Biochemist: The target is a cadherin domain of human protocadherin-15, and the binder is a 74-residue minibinder.

Target sequence: PEISYDVYVYTDMRPGDSVIQLTAVDADEGSNGEITYEILVGAQGDFIINKTTGLITIAPGVEMIVGRTYALTVQAADNAPPAERRNSICTVYIEVLPPNNQSPPRF

Starting design: DERFEYGNFVAELFEGQDGDNRYFAANIEPLDPELYKGRAFIVATIFLLGYKRLKDARRMARITLRQSEPKARQ

Folding the sequences together gives this model.
Amino acid sequence: PEISYDVYVYTDMRPGDSVIQLTAVDADEGSNGEITYEILVGAQGDFIINKTTGLITIAPGVEMIVGRTYALTVQAADNAPPAERRNSICTVYIEVLPPNNQSPPRF
Amino acid sequence: DERFEYGNFVAELFEGQDGDNRYFAANIEPLDPELYKGRAFIVATIFLLGYKRLKDARRMARITLRQSEPKARQ
């Protein structure tokens, strides 16, 4: 079965705020060597991933807009030689919502 | 420290600290890793930023887990 995650991002979140961190795990060994993470498609320039840690954050200079949705295709690949290289794909679905409560504006 | 299951996933809610800022997060992983025997799979840590009470963070984690069940490919 394919793995996907549904997460929410709120319009009061700012560039650099953490959205979700992905970690590749080998079911047979339980630990991983050096893994590289990459968003293949779907970010539309609004999200970036740390290639080493798997942390997805809001991209610099980006403003979240209510009602937008994203389907990020993320690949995690080890640094093995090509013949032995393993990778995994998951999809992160993101929906942008207004903040959970009504707060006074900050100036 | 709170662990709960939904569908094919298990979540463990925990509190972390980034400098002086405390936050809640949840580790989400497959309930049965044997389904991925011989393959790698991807687990997630979701960050529940902006929640200051454990009760609110717990509620959001459960909602997220319900929505993150594995989906059949279409």

How does the binder sit?

Structural biologist: Every structure and outcome here is a model's prediction, not an experimental measurement. The binder's fourth strand pairs with a target strand, through backbone hydrogen bonds from Phe41, Val43 and Thr45 to target Val25, Thr23 and Gln21. Binder Ile42 sits in a pocket that includes target Leu22, Ala76 and Cys90. The binder's helix lies along target Tyr5, Asp6 and Tyr8.

Biochemist: What happens on mutating binder tyrosine 36 to asparagine?

Structural biologist: Computed binding goes down sharply. Tyr36 reaches from a loop to target Pro1 and Ile3, and a small polar amide probably cannot replace that ring. The variant has no reliable placement, so its contacts are unknown.

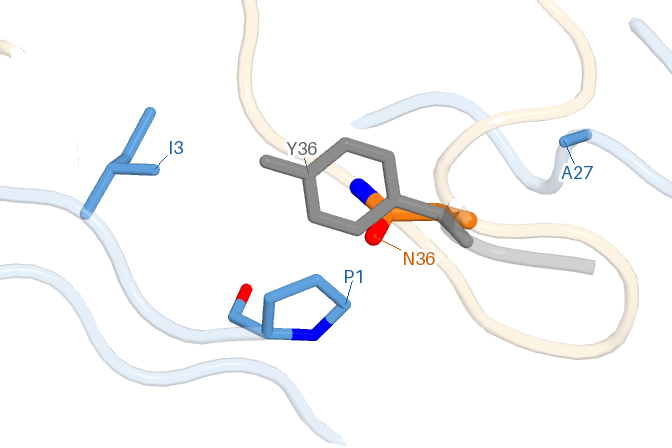
Tyrosine 36 to asparagine, with the old side chain gray, the new one orange, and target Pro1, Ile3 and Ala27 blue. Each close-up shows one of several predicted models, with close polar atoms joined by dashes; the description keeps to bonds found in a majority of the models.

Biochemist: And next door, lysine 37 to phenylalanine?

Structural biologist: That is predicted to weaken binding greatly. Lys37 only grazes target Ala27 and Asp28, and the variant cannot be positioned with confidence, so the contacts leave the drop unexplained.

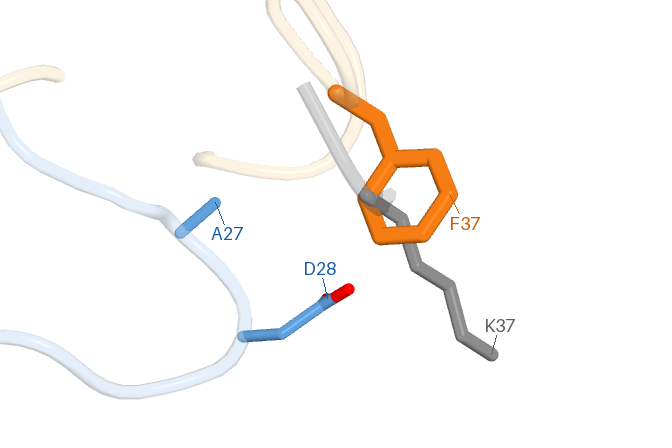
Lysine 37 to phenylalanine, near target Ala27 and Asp28.

Biochemist: How about threonine 45 to alanine with phenylalanine 47 to glycine?

Structural biologist: Computed binding falls steeply, leaving no dependable pose. Thr45 pairs through its backbone, which alanine could also do, while Phe47 rests against target Ser18, Ile20, Gln21 and Leu55. Glycine removes that ring and may loosen the strand, though neither mutation is tested alone.

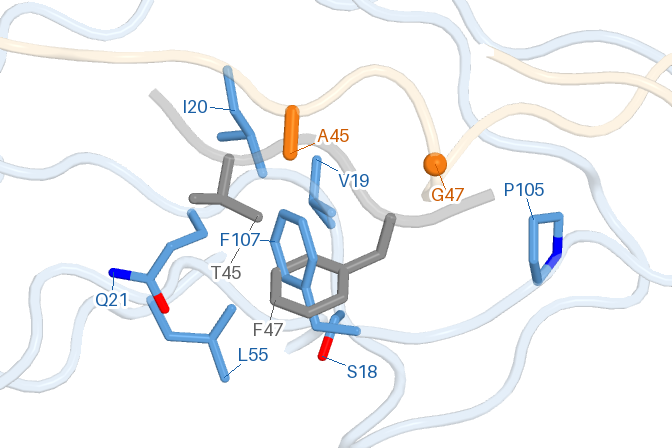
Threonine 45 to alanine and phenylalanine 47 to glycine, with target Ser18, Ile20, Gln21 and Leu55.

Biochemist: What about isoleucine 42 to tryptophan with isoleucine 63 to histidine?

Structural biologist: Computed binding goes up greatly, and this becomes the working design. Trp42 loses a backbone hydrogen bond to target Tyr5, but keeps the pocket contacts and adds target Ile3, Thr23 and Tyr37, suggesting a fuller fit. On the helix, Ile63 hardly reaches target Tyr8, whereas His63 hydrogen-bonds to it and meets target Phe107. Either mutation could contribute.

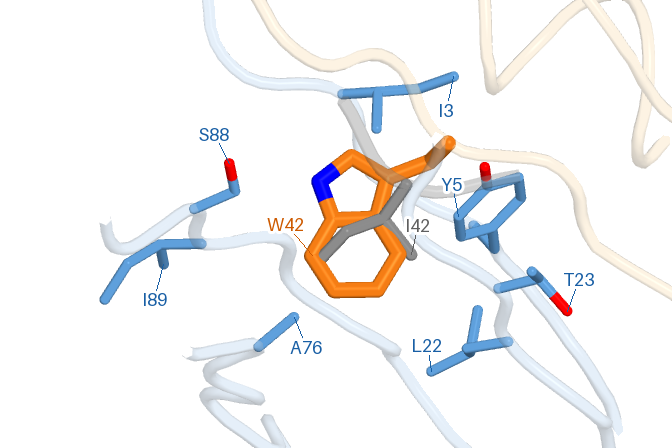
Isoleucine 42 to tryptophan, among target Ile3, Leu22, Thr23 and Ala76.

Biochemist: Suppose we change tryptophan 42 to leucine.

Structural biologist: Predicted binding is much weaker. Leu42 regains the backbone bond to target Tyr5 but loses target Ile3, Leu22, Thr23, Tyr37 and Ala76. This single mutation shows that tryptophan matters here, probably because its broad ring fills space that leucine leaves empty.

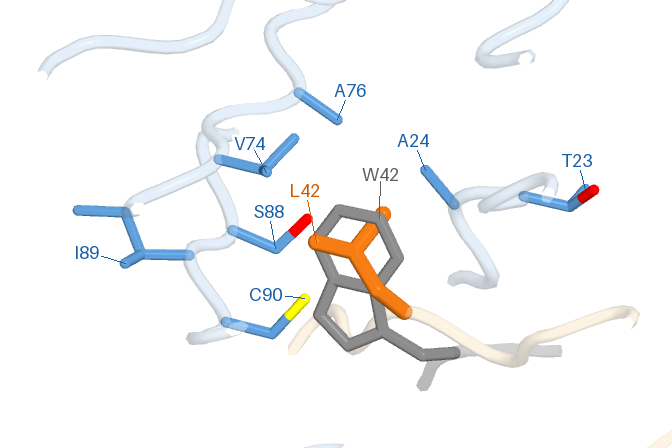
Tryptophan 42 to leucine, among target Ala24, Ser88, Ile89 and Cys90.

Biochemist: And glycine 38 to aspartate with isoleucine 46 to leucine?

Structural biologist: The pair lowers computed binding markedly, and the pose is uncertain. Gly38 lies in a loop near target Asp28 and Arg86, where aspartate might meet repulsion from the former or strain the turn. Ile46 touches target Val7 and Ile20, and leucine branches differently and favors strands less. The two effects cannot be separated.

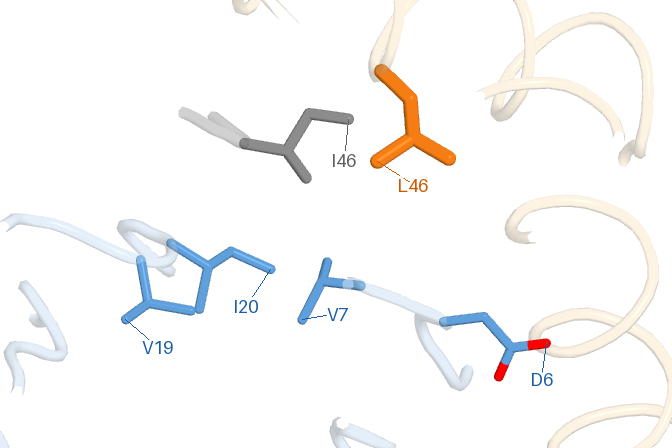
Isoleucine 46 to leucine, near target Val7 and Ile20.

Biochemist: What does tryptophan 42 to methionine do alongside serine 68 to glutamine?

Structural biologist: Computed binding goes down. Met42 reaches much of the pocket, though a flexible chain may fill it less firmly than a rigid ring. On the helix, Gln68 keeps target Tyr5 and gains a hydrogen bond to the backbone of target Ser4. Both positions lose target Ile3, so either could be responsible.

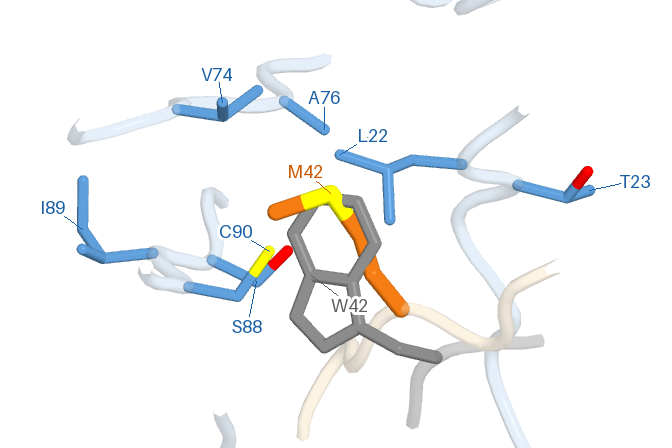
Tryptophan 42 to methionine, among target Leu22, Val74, Ala76 and Cys90.

Biochemist: And arginine 39 to proline with tryptophan 42 to valine?

Structural biologist: They are predicted to weaken binding severely, with no trustworthy pose. Arg39 only skims the target around Val25 to Ala27, but proline could distort the binder's loop. Valine is probably too small for the pocket, consistent with the leucine variant.

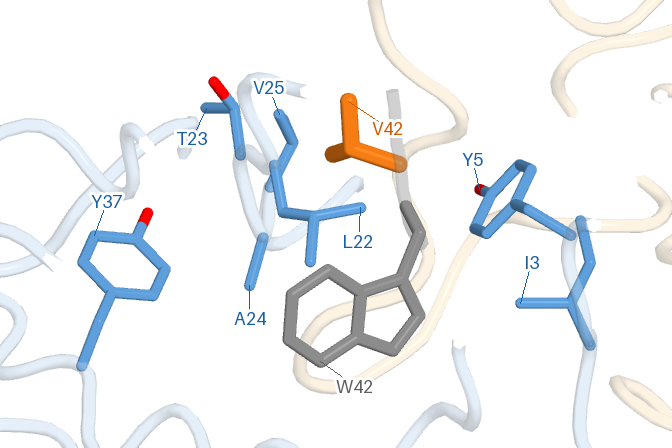
Tryptophan 42 to valine, with target Ile3, Leu22, Ala24 and Tyr37.

Biochemist: How does phenylalanine 41 to tyrosine fare with proline 70 to arginine?

Structural biologist: Computed binding rises, and both join the working design. Tyr41 keeps the backbone pairing and packing with target Val25, but loses target Ala27 in this model. Pro70 touches target Pro1, whereas Arg70 has no consistent partner. Nearby, binder Ser68 gains a hydrogen bond to the backbone of target Ser4, and binder Lys71 a salt bridge to target Asp6. Removing proline may let the helix settle, but that mutation is not isolated.

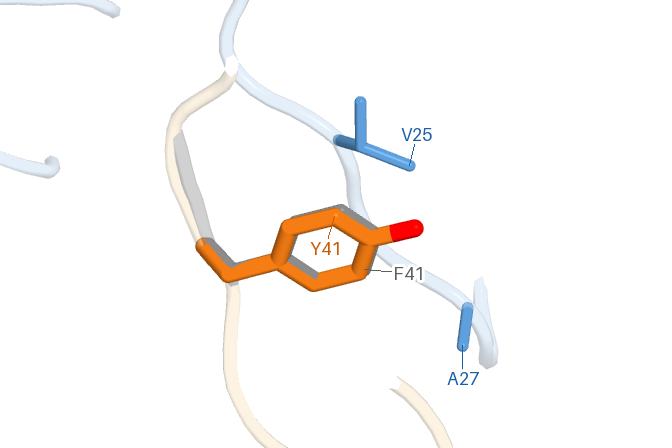
Phenylalanine 41 to tyrosine, beside target Val25 and Ala27.

Biochemist: What about lysine 71 to arginine?

Structural biologist: It is predicted to weaken binding. Both side chains form the salt bridge to target Asp6 and touch target Tyr93, and arginine adds target Ser4. However, binder Trp42 loses a hydrogen bond to the backbone of target Ile89, so the bulkier group may shift the fit elsewhere.

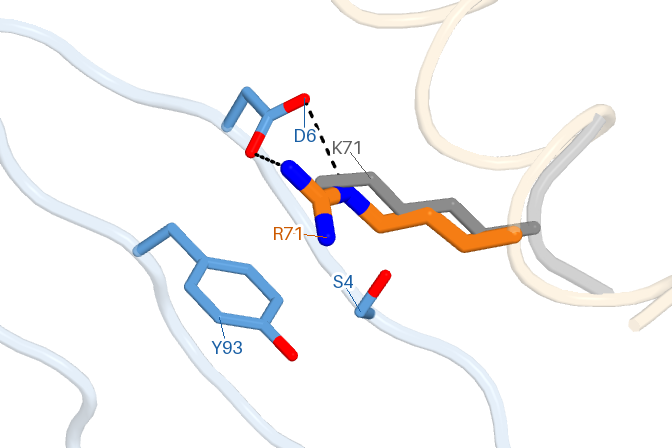
Lysine 71 to arginine, with target Ser4, Asp6 and Tyr93.

Biochemist: And serine 68 to valine?

Structural biologist: Computed binding goes up, so the working design takes Val68. It trades serine's hydrogen bond for packing against target Ile3 and Tyr5, a patch that plausibly suits a compact nonpolar group. Binder Gln67 now bonds to the backbone of target Ser4 and Asp6, although binder His63 loses its bond to target Tyr8.

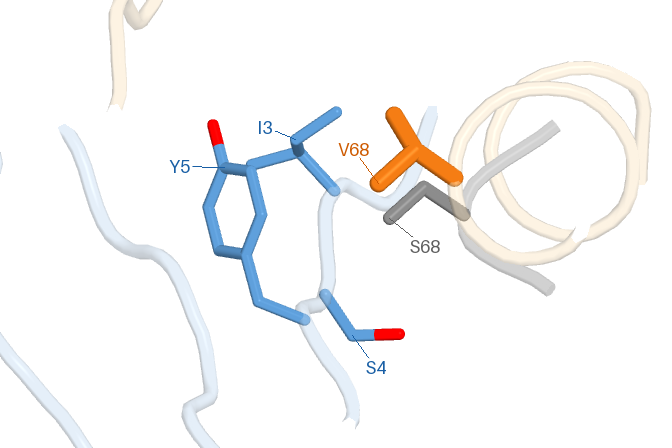
Serine 68 to valine, beside target Ile3, Ser4 and Tyr5.

Biochemist: What comes of phenylalanine 9 to isoleucine with leucine 49 to phenylalanine?

Structural biologist: A large fall in computed binding. Phe9, on the second strand, touches target Ile3, while Ile9 makes no lasting contact. In the loop, Phe49 meets target Ser18 in place of Asp17. Binder Gln67 also loses its bonds to the target backbone, suggesting a wider shift that either mutation might cause.

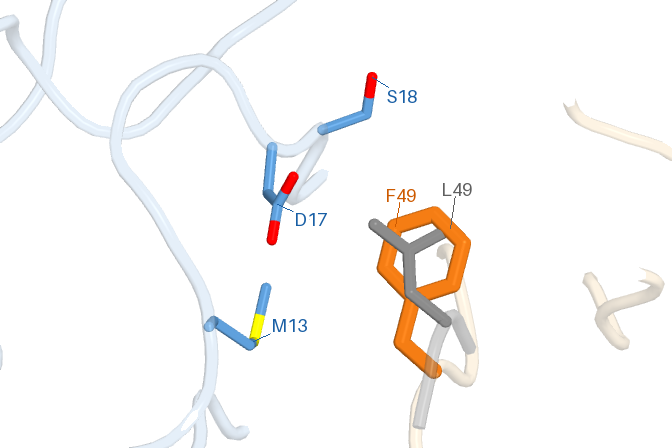
Leucine 49 to phenylalanine, near target Met13, Asp17 and Ser18.

Biochemist: And tryptophan 42 to isoleucine with glutamine 67 to arginine?

Structural biologist: Computed binding drops. Ile42 gives up target Ile3, Thr23 and Tyr37, along with the hydrogen bond to target Ile89. Arg67 forms a salt bridge with target Asp6 but loses glutamine's hydrogen bonds to target Ser4 and Asp6. The new charge pair apparently cannot cover the combined losses.

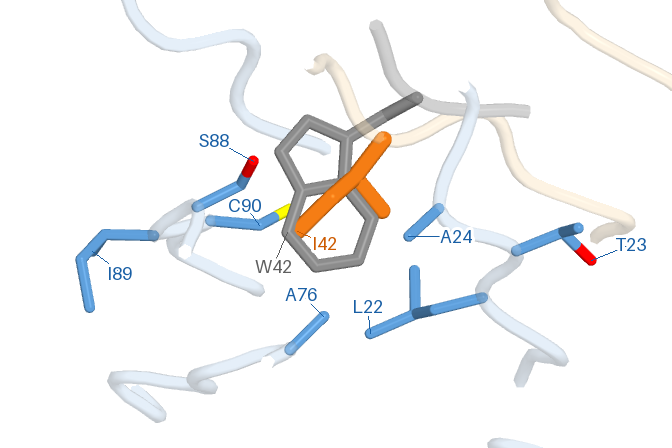
Tryptophan 42 to isoleucine, among target Leu22, Thr23, Ala76 and Ile89.

Biochemist: How about tyrosine 41 to arginine?

Structural biologist: Binding is predicted to be far weaker. Tyr41 lies over target Val25 and Ala27, and a flexible, charged chain probably suits that nonpolar surface poorly. The variant's placement is too uncertain to say more.

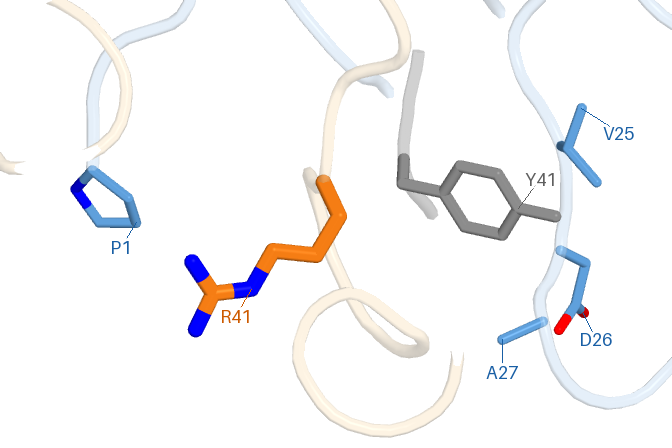
Tyrosine 41 to arginine, near target Val25, Asp26 and Ala27.

Biochemist: On the helix, what about arginine 59 to tyrosine?

Structural biologist: Computed binding is essentially unchanged, and Arg59 stays. Tyrosine keeps the contact with target Pro104, adds target Phe107 and removes a positive charge near target Arg106. That looks favorable, so the contacts do not explain the flat result.

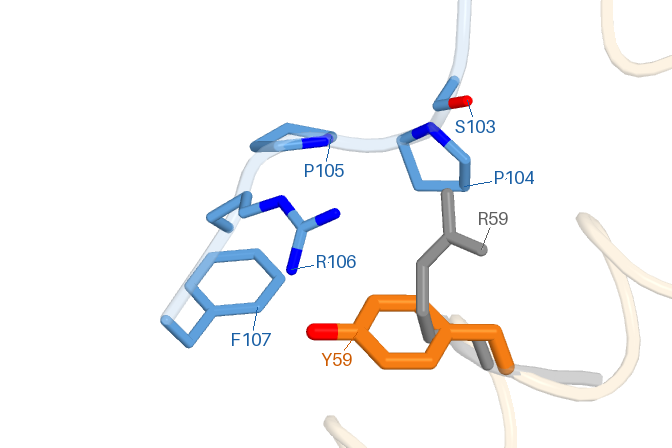
Arginine 59 to tyrosine, with target Pro104, Arg106 and Phe107.

Biochemist: And alanine 72 to serine?

Structural biologist: Predicted binding holds about level, and the mutation is not kept. Ala72 just brushes target Glu2 and Ile3, and Ser72 is similarly marginal beside target Pro1, so a hydroxyl probably has little to engage.

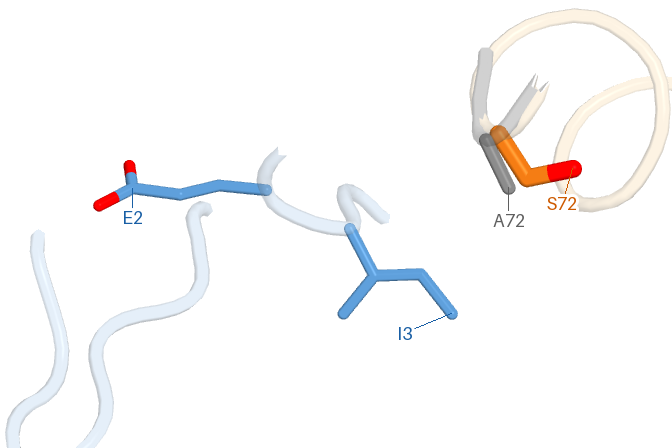
Alanine 72 to serine, near target Glu2 and Ile3.

Biochemist: What about changing tyrosine 41 to phenylalanine?

Structural biologist: Computed binding stays about the same, so Tyr41 remains. Both residues pair with the backbone of target Val25 and cover target Val25 and Ala27. The hydroxyl seems dispensable, which hints that the earlier paired gain owes more to proline 70 to arginine.

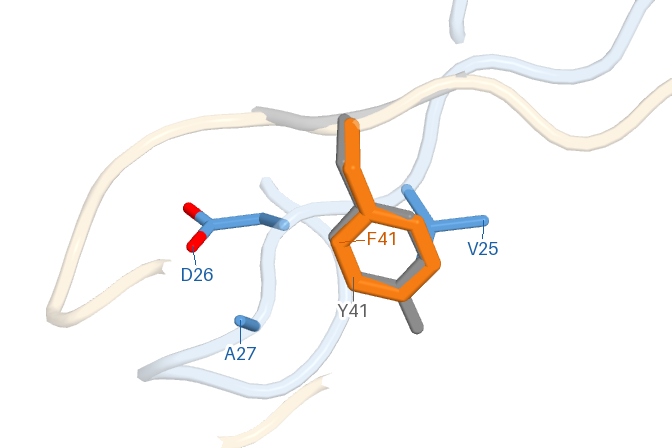
Tyrosine 41 to phenylalanine, beside target Val25, Asp26 and Ala27.

Biochemist: Which design ranks best overall?

Structural biologist: The working design carrying Tyr41, Trp42, His63, Val68 and Arg70. Its interface is confidently modelled, and its predicted binding is far stronger than the starting design's.

Final sequence: DERFEYGNFVAELFEGQDGDNRYFAANIEPLDPELYKGRAYWVATIFLLGYKRLKDARRMARHTLRQVERKARQ

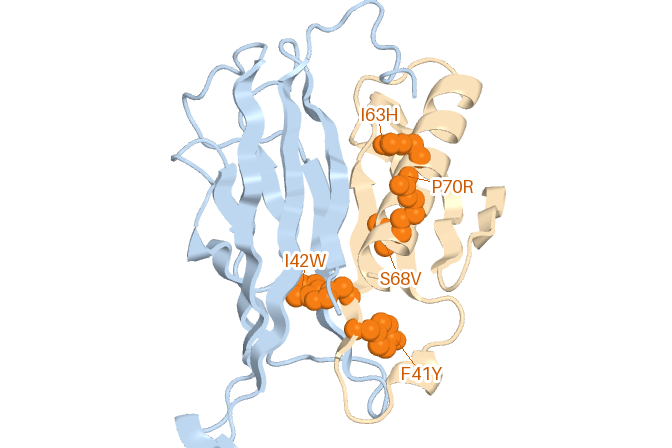
The final complex, with the target pale blue, the binder pale orange, and side chains that differ from the start as orange spheres.

Biochemist: So what does this target want from a binder?

Structural biologist: The predictions favor a strand paired along target Val19 to Val25, with tryptophan at binder position 42 filling the pocket around target Leu22, Ala76 and Cys90. Beside it, they favor phenylalanine or tyrosine at 41 over target Val25 and Ala27. On the binder's helix, they prefer a compact nonpolar valine at 68 against target Ile3 and Tyr5, and lysine over arginine at 71.

Evidence from paired mutations is less direct, but supports keeping the binder's aromatic Phe9 and Phe47, branched Ile46, hydrogen-bonding Gln67, and His63 and Arg70. Binder positions 59 and 72 tolerate the changes tried. The predictions argue against smaller side chains at 42, arginine at 41, and the substitutions tried in the loop from 36 to 39, where even a residue with little target contact can matter greatly.